# A nanobody against formylmethanofuran dehydrogenase, step by step

The target is formylmethanofuran dehydrogenase from Methanomicrobia, possibly a single domain of it: MAGDEMRIVTFRDIFQSEAQEMGRYSQEYQDLSAVVRLDQLDMKRLGLKDGQRVAVEGDSGTVVVTARTSDESPHPGVALMPNSPWSNRLVPEETDESRIPEFKNLKGRIVATEEKVKPISELLEELKG

The starting binder is a nanobody (VHH): EVQLVESGGGLVQPGGSLRLSCAASGRTSSIATMAWFRQAPGQEREFVAGIVLVIGYLLYADSVRGRFTNSRDNSKNTLYLQMNSLRAEDTAVYYCAATREPYISSRSLQKAEFYWGQGTLVTVSS

Backbone model:
Amino acid sequence: MAGDEMRIVTFRDIFQSEAQEMGRYSQEYQDLSAVVRLDQLDMKRLGLKDGQRVAVEGDSGTVVVTARTSDESPHPGVALMPNSPWSNRLVPEETDESRIPEFKNLKGRIVATEEKVKPISELLEELKG
Amino acid sequence: EVQLVESGGGLVQPGGSLRLSCAASGRTSSIATMAWFRQAPGQEREFVAGIVLVIGYLLYADSVRGRFTNSRDNSKNTLYLQMNSLRAEDTAVYYCAATREPYISSRSLQKAEFYWGQGTLVTVSS
Repeated sequence: MAGDEMRIVTFRDIFQSEAQEMGRYSQEYQDLSAVVRLDQLDMKRLGLKDGQRVAVEGDSGTVVVTARTSDESPHPGVALMPNSPWSNRLVPEETDESRIPEFKNLKGRIVATEEKVKPISELLEELKG
Repeated sequence: EVQLVESGGGLVQPGGSLRLSCAASGRTSSIATMAWFRQAPGQEREFVAGIVLVIGYLLYADSVRGRFTNSRDNSKNTLYLQMNSLRAEDTAVYYCAATREPYISSRSLQKAEFYWGQGTLVTVSS
């Protein structure tokens, strides 16, 4: 459907950072990082289920992650992604470097996909390109 | 540098209400998240409520959800905590806290490092 664009905000997660310290190639780190958290209303509107693979398609790139339903607080219209190699695929190259440790405020479409989440090794190889 | 000043504490009966205020000054544009914590005598400081400023995203500890409401006044750099249906176990020193880190979960906020205010005492007693 055209018009499925959402505001995407990146955030910091202490538990994700701890998992990275213990093994950045681990499935635990990927499970904590390669996700997009969506409000329950947006999950319903987009026809998505918790745990479903989605493509997040932004102006600067596309990444496949797992959709997770948020349950702490409502945030309709805003998708939440941890700062990670996966969410960095959406970040423009021209972004001011002074904003790297802050929230990133992006736009993108979120659509169901049969594509797999790329492991971090594949993401890093593509950056070397 | 951020300075936080709490006010509004006091003595209140069970079932009563109080409104706490936290005035922020200094380099407030760098703050990503503000929160309230509390500490009862002999207890560790615990997360109460938070707000992720850029998106207005509100977080609450399970023990206060439905009774406490976090809000802010952007024009005054002031965070408010409306506390309703107060109980004896809500008795504590309440601290305002701020961080530059864009945390969005109560679990991360419980472990985070903050700038802290001086605290304001809330006593709930019959």

Residues are numbered sequentially along each chain, not by an antibody scheme. Every structure here is computed, and every change in binding is a prediction rather than a measurement.

The site has two neighboring parts. The binder's CDR3 lies along target residues F11 to E18, where a strand leads through a loop into a helix. This stretch offers greasy side chains at F11, I14 and F15, interspersed with charges at R12, D13 and E18. CDR2 meets the target loop carrying E72, S73 and H75, and reaches target F103. Each step mutates the working design, the best one so far.

## Step 1: V54->T/S105->M/S106->P

V54->T/S105->M/S106->P scores below the starting design. Binder V54 in CDR2 rests against target F103, while in CDR3, S105 grazes target E72 and S106 hydrogen-bonds to it. Proline cannot make that bond and restricts the backbone, which may be the cost. The variant has no reliable placement on the target, so its new contacts are unknown.

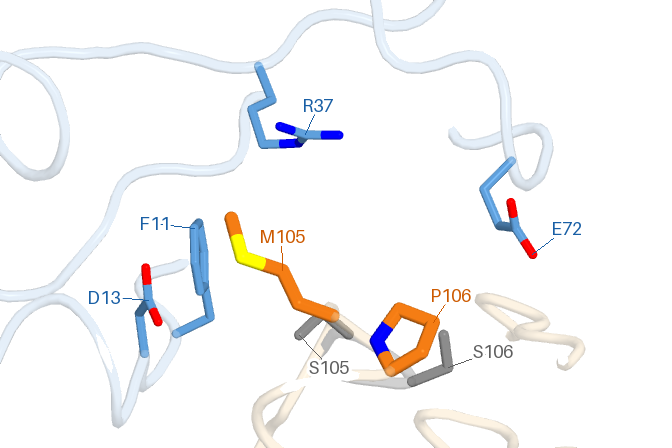
S105->M and S106->P near target F11, D13, R37 and E72, with old side chains in gray, new ones in orange and target residues in blue. In every panel, a dashed line is a polar contact in that particular model; a bond that most other predictions lack is treated as absent in the text.

## Step 2: A32->G/L53->V/G56->D/K111->R

With A32->G/L53->V/G56->D/K111->R, computed binding goes down sharply. Binder K111 in CDR3 lies across target I14 and F15 and forms a salt bridge with E18, chemistry that arginine could in principle preserve. A32 in CDR1 only brushes target F103, and L53 and G56 in CDR2 make no lasting contact. The variant's position is uncertain, and the old contacts do not explain so large a drop.

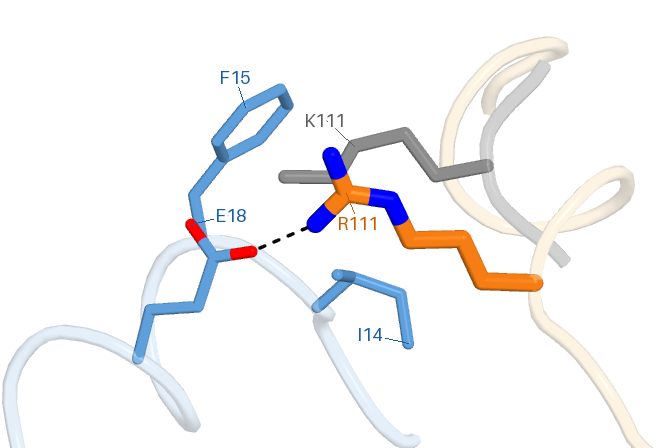
K111->R beside target I14, F15 and E18.

## Step 3: Y57->F/E101->H/A112->F

Y57->F/E101->H/A112->F comes out far behind in the prediction, without a trustworthy model of the complex. Binder Y57, which leans on target S73 and H75, loses its hydroxyl. E101 gives up the negative charge that pairs with target R12, and A112, at the edge of target I14, becomes much bulkier. Any of these could contribute.

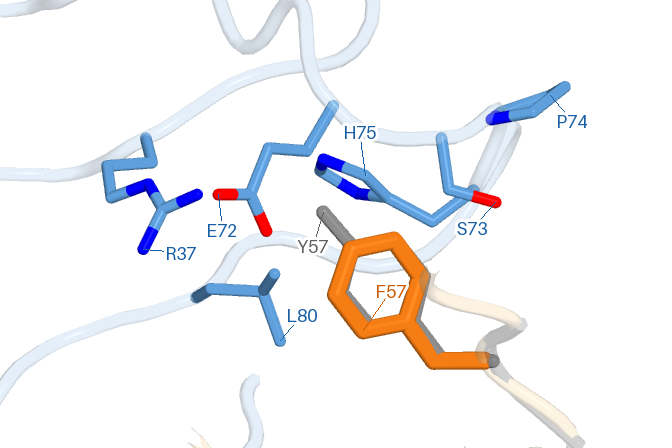
Y57->F near target E72, S73, H75 and L80, with the variant laid onto the earlier design's pose.

## Step 4: K111->W

K111->W alone scores far below the starting design. Lysine suits this spot twice over: its hydrocarbon stem covers target I14 and F15, and its charged tip reaches E18. Tryptophan has no charge and is broad and rigid. No dependable pose emerges, so lost charge and poor fit are both possible causes.

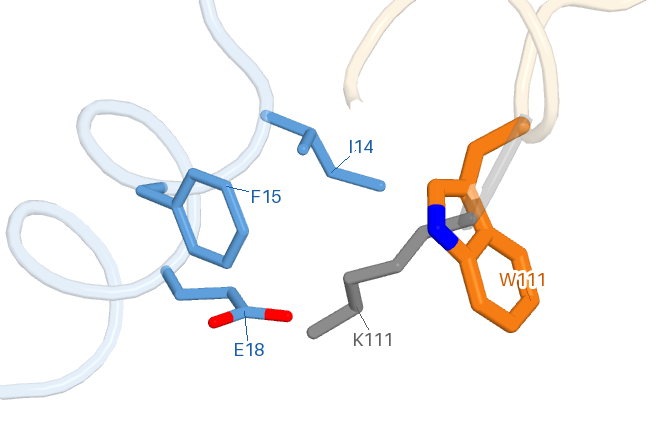
K111->W with target I14, F15 and E18.

## Step 5: A32->G/I55->V/P102->R/S106->E

Computed binding falls steeply for A32->G/I55->V/P102->R/S106->E. Binder P102 nestles against target F11 and F103 and makes a backbone-to-backbone hydrogen bond with R12. Arginine would bring positive charge close to that arginine, while glutamate at 106 would face target E72 where serine makes a hydrogen bond. A32 and I55 touch the target only lightly. Repulsion is plausible, though the variant cannot be placed well enough to check.

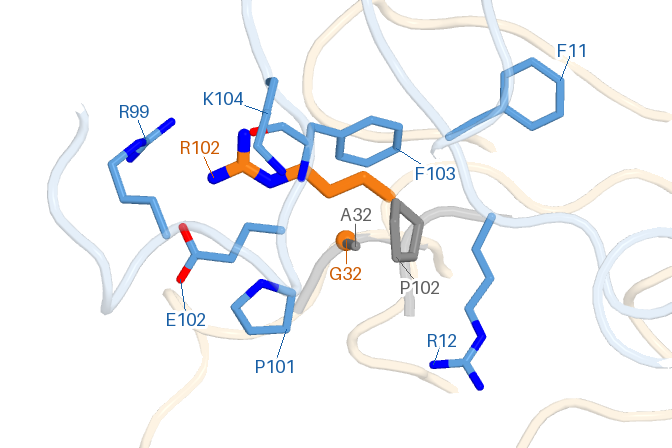
P102->R and A32->G near target F11, R12 and F103, with the variant superimposed on the earlier design's pose.

## Step 6: V54->Q/E101->W/P102->D

V54->Q/E101->W/P102->D comes out behind in the prediction. Binder E101 loses the acid that pairs with target R12, and polar side chains replace V54, against target F103, and P102, against target F11 and F103. The new arrangement is unresolved, so these effects cannot be separated.

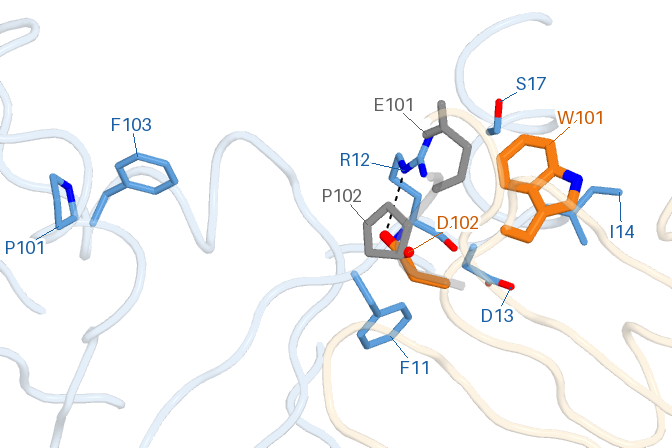
P102->D and E101->W near target F11, R12 and F103.

## Step 7: A32->I/I104->W/K111->I

A32->I/I104->W/K111->I scores well below the starting design, again with no convincing pose. Binder I104 sits against target F11 and L80, where tryptophan may be too large. Isoleucine at 111 cannot pair with target E18, and A32 gains bulk near target F103. More hydrophobic surface is evidently not enough.

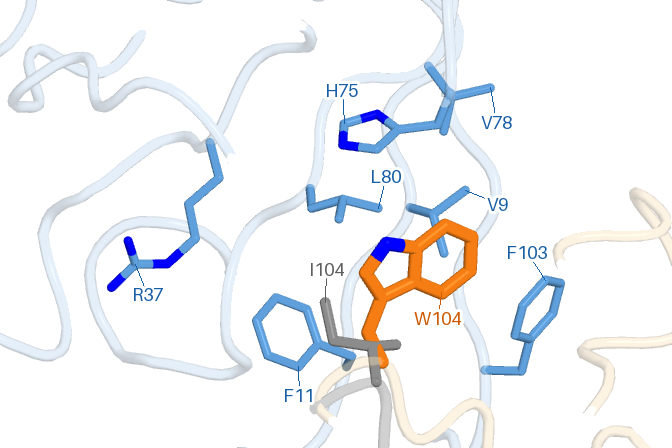
I104->W among target V9, F11, L80 and F103.

## Step 8: P102->L/I104->P/S105->E/A112->P

For P102->L/I104->P/S105->E/A112->P, computed binding drops a long way. Both binder residues that cover target F11, P102 and I104, change together, as do the marginal S105 and A112. Removing one proline and adding two could reshape CDR3, although the model is too uncertain to show it.

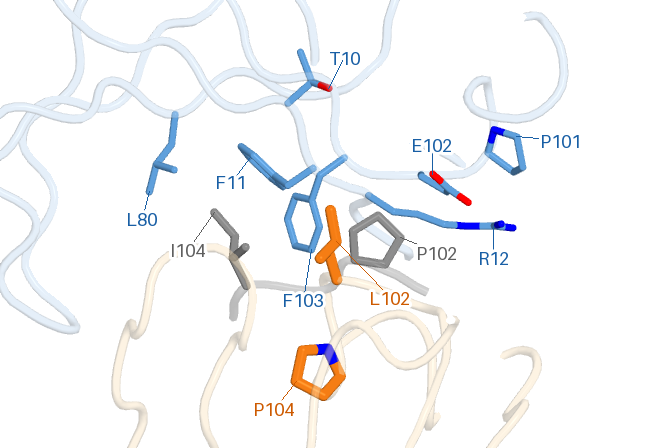
P102->L and I104->P near target F11, R12, L80 and F103, with the variant overlaid on the earlier design's pose.

## Step 9: E101->K/P102->M/S105->L/S108->G

E101->K/P102->M/S105->L/S108->G lands far behind in the prediction. Binder 101 reverses its charge opposite target R12, and glycine at 108 removes the serine side chain that touches target I14 and hydrogen-bonds to its backbone. Positions 102 and 105 also grow. With no settled pose, the charge reversal and lost bond remain only suspects.

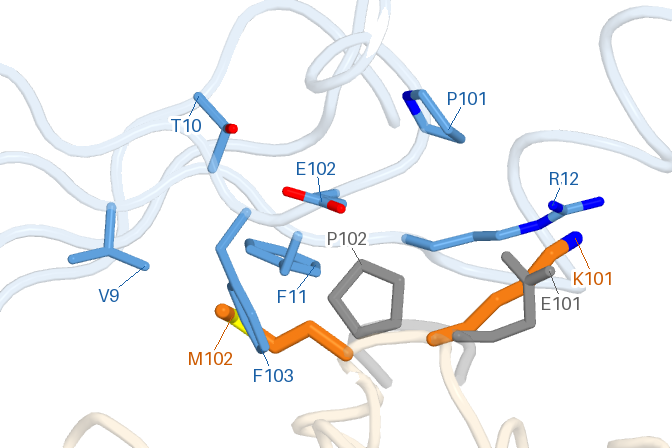
P102->M and E101->K near target F11, R12 and F103, with the variant placed on the earlier design's pose.

## Step 10: V54->E

V54->E scores above the starting design and becomes the working design. Binder V54 offers only a hydrophobic contact with target F103. Glutamate keeps that contact and adds a salt bridge to target R7 and a hydrogen bond to target N105. As the sole mutation, it earns the credit, probably through its charge. Neutral threonine and glutamine could not form that bridge in steps 1 and 6, though both came with other mutations.

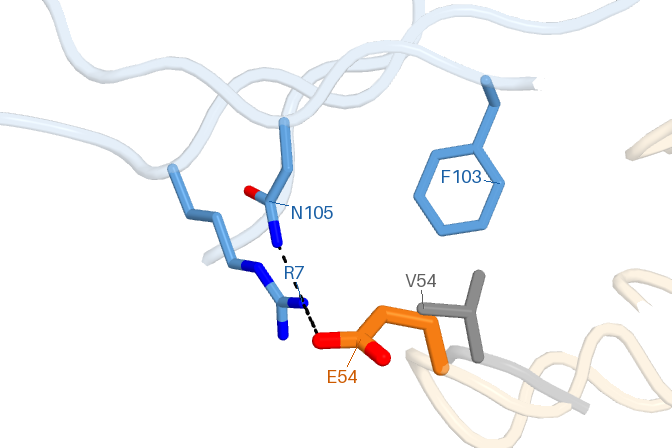
V54->E with target R7, F103 and N105.

## Step 11: Y57->L/L58->I/S105->G

Y57->L/L58->I/S105->G sends computed binding far down from the working design. Binder Y57 now spans target S73, H75 and L80, but leucine reaches only H75. L58's backbone hydrogen bond to target S73 disappears with isoleucine, whose branch near the backbone may shift the loop. Position 105 stays marginal, and S108 loses its packing against target I14.

Binder V52 gains contact with target F103, and E101 no longer sits close to the like-charged target E102, but these do not compensate. A looser CDR2 grip is the likely problem.

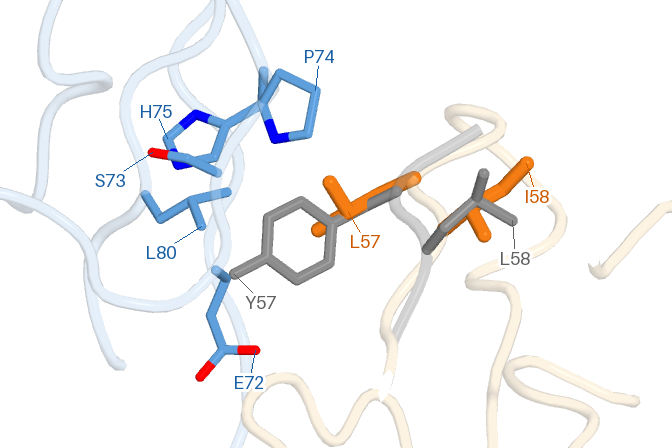
Y57->L and L58->I beside target E72, S73, H75 and L80.

## Step 12: R100->E/P102->V/K111->R

R100->E/P102->V/K111->R comes out far ahead in the prediction, and all three mutations are carried forward. Binder R100 skims target E102, whereas glutamate there has no persistent partner. V102 keeps proline's contact with target F11 and its backbone bond to R12, but leaves target F103, as does E54. R111 reproduces lysine's contacts with target I14, F15 and E18.

The new contacts appear elsewhere: binder Y57 reaches target E72, and framework R65 forms a salt bridge with it. The nanobody may be seated slightly differently, but no single mutation can be credited. K111->R is also part of step 2, so it is tolerated in at least this company.

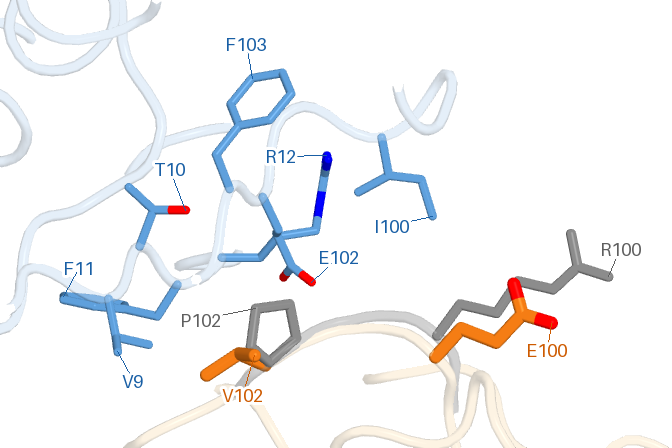
P102->V and R100->E near target F11, R12, E102 and F103.

## Step 13: L58->Y/L59->R/S108->D

L58->Y/L59->R/S108->D scores far below the working design. Binder Y58 retains the backbone bond to target S73. R59 keeps leucine's contact with target E72, adding a salt bridge to it and a hydrogen bond to S73. However, binder Y57 and R65 both lose E72, so one bridge merely replaces another. D108 keeps serine's interactions with target I14 but presses against the like-charged D13. That repulsion and the exchange at E72 could both contribute.

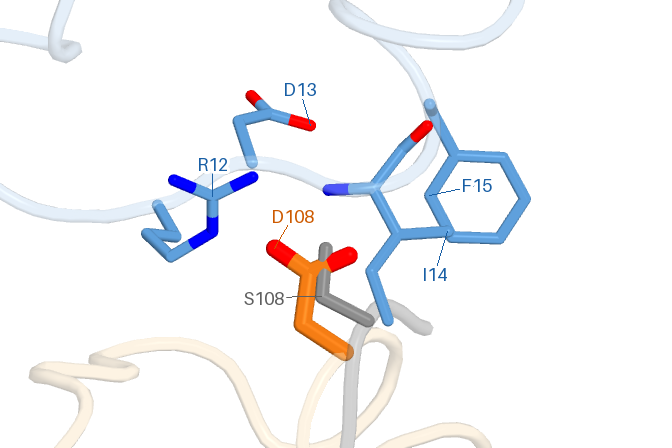
S108->D beside target R12, D13, I14 and F15.

## Step 14: L53->V/G56->S/S105->D/R107->Y

Computed binding goes up with L53->V/G56->S/S105->D/R107->Y, making this the working design. Binder R107 touches only target F15, while tyrosine lies across I14, F15 and E18 and hydrogen-bonds to E18. A ring with a polar tip suits this greasy, acid-edged helix and is the likeliest source of the gain, though it is not tested alone.

Binder R111 meanwhile gives up target F15 and its bridge to E18. V53 stays off the interface, S56 only grazes target S73, and D105 brings negative charge near target D13, a possible penalty that the set tolerates.

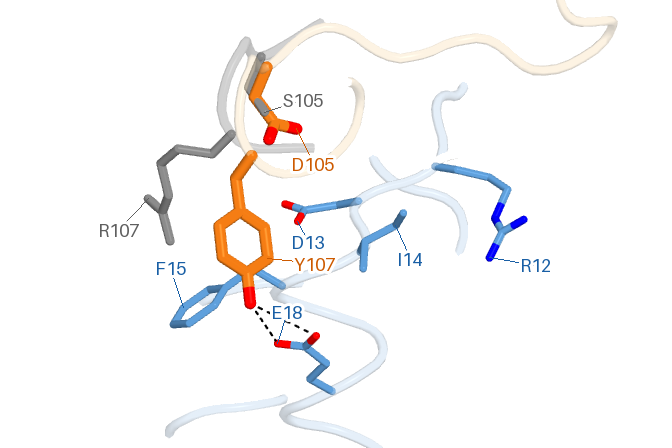
R107->Y and S105->D with target D13, I14, F15 and E18.

## Step 15: E54->V/S56->D/D105->S/Y107->R

E54->V/S56->D/D105->S/Y107->R falls behind the working design in the prediction. Binder 54 loses its salt bridge to target R7, and 107 shrinks back to contacting F15 alone. Position 56 remains peripheral. Serine at 105 removes the like charge near target D13, R111 regains target E18, and V102 picks up target F103, yet together these fall short. This fits E54 and Y107 being useful, without separating their contributions.

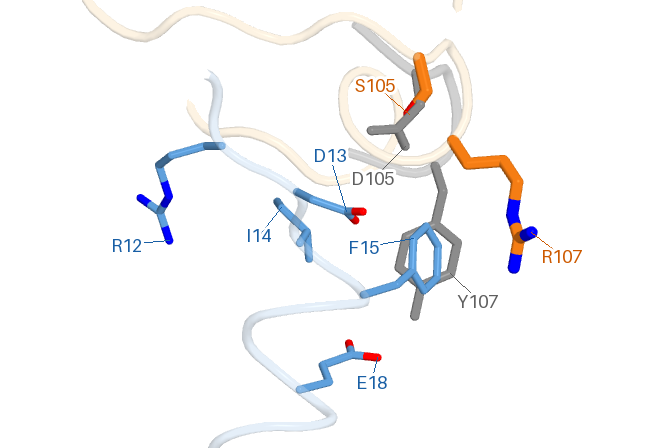
Y107->R and D105->S with target D13, I14, F15 and E18.

## The resulting design

The best design is the one from step 14, carrying L53->V/V54->E/G56->S/R100->E/P102->V/S105->D/R107->Y/K111->R. It scores far above the start, and its interface is predicted with confidence.

Its sequence is: EVQLVESGGGLVQPGGSLRLSCAASGRTSSIATMAWFRQAPGQEREFVAGIVVEISYLLYADSVRGRFTNSRDNSKNTLYLQMNSLRAEDTAVYYCAATEEVYIDSYSLQRAEFYWGQGTLVTVSS

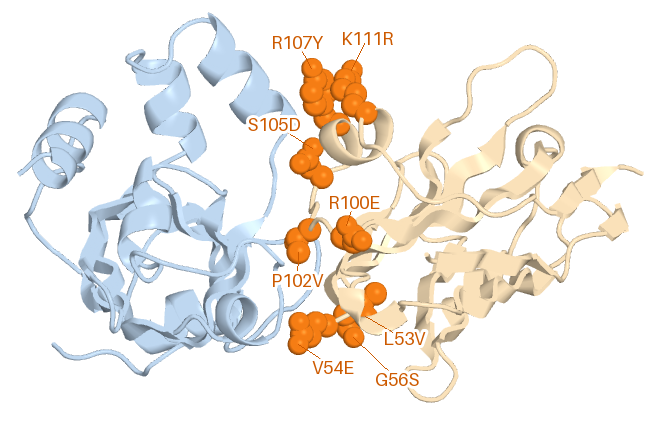
The whole final complex, with the target in pale blue, the binder in pale orange and side chains that differ from the start as orange spheres.

## What this target wants

On the CDR2 side, the predictions favor an acid at binder 54 to meet target R7, the only gain isolated by a single mutation. They also favor keeping tyrosine at 57 across target E72, S73, H75 and L80, and the backbone bond from 58 to target S73. Binder L59 and framework R65 complete the hold on target E72, and I55 rests against target V78.

In CDR3, they favor modest hydrophobic side chains at 102 and 104 over target F11, with the backbone bond from 102 to target R12 intact. Binder E101 and Y103 stay against that arginine. The target's helix appears best served by tyrosine at 107, serine at 108 bonding to the I14 backbone, and a long, flexible basic residue at 111.

The clearest thing to avoid is tryptophan at 111. Replacing E101, adding prolines to CDR3, shrinking Y57 and putting an acid at 108 all accompany lower predicted binding, but only in combinations. Read each charge in its surroundings: the best design tolerates D105 near target D13, while a new salt bridge from binder 59 comes with the loss of an existing one.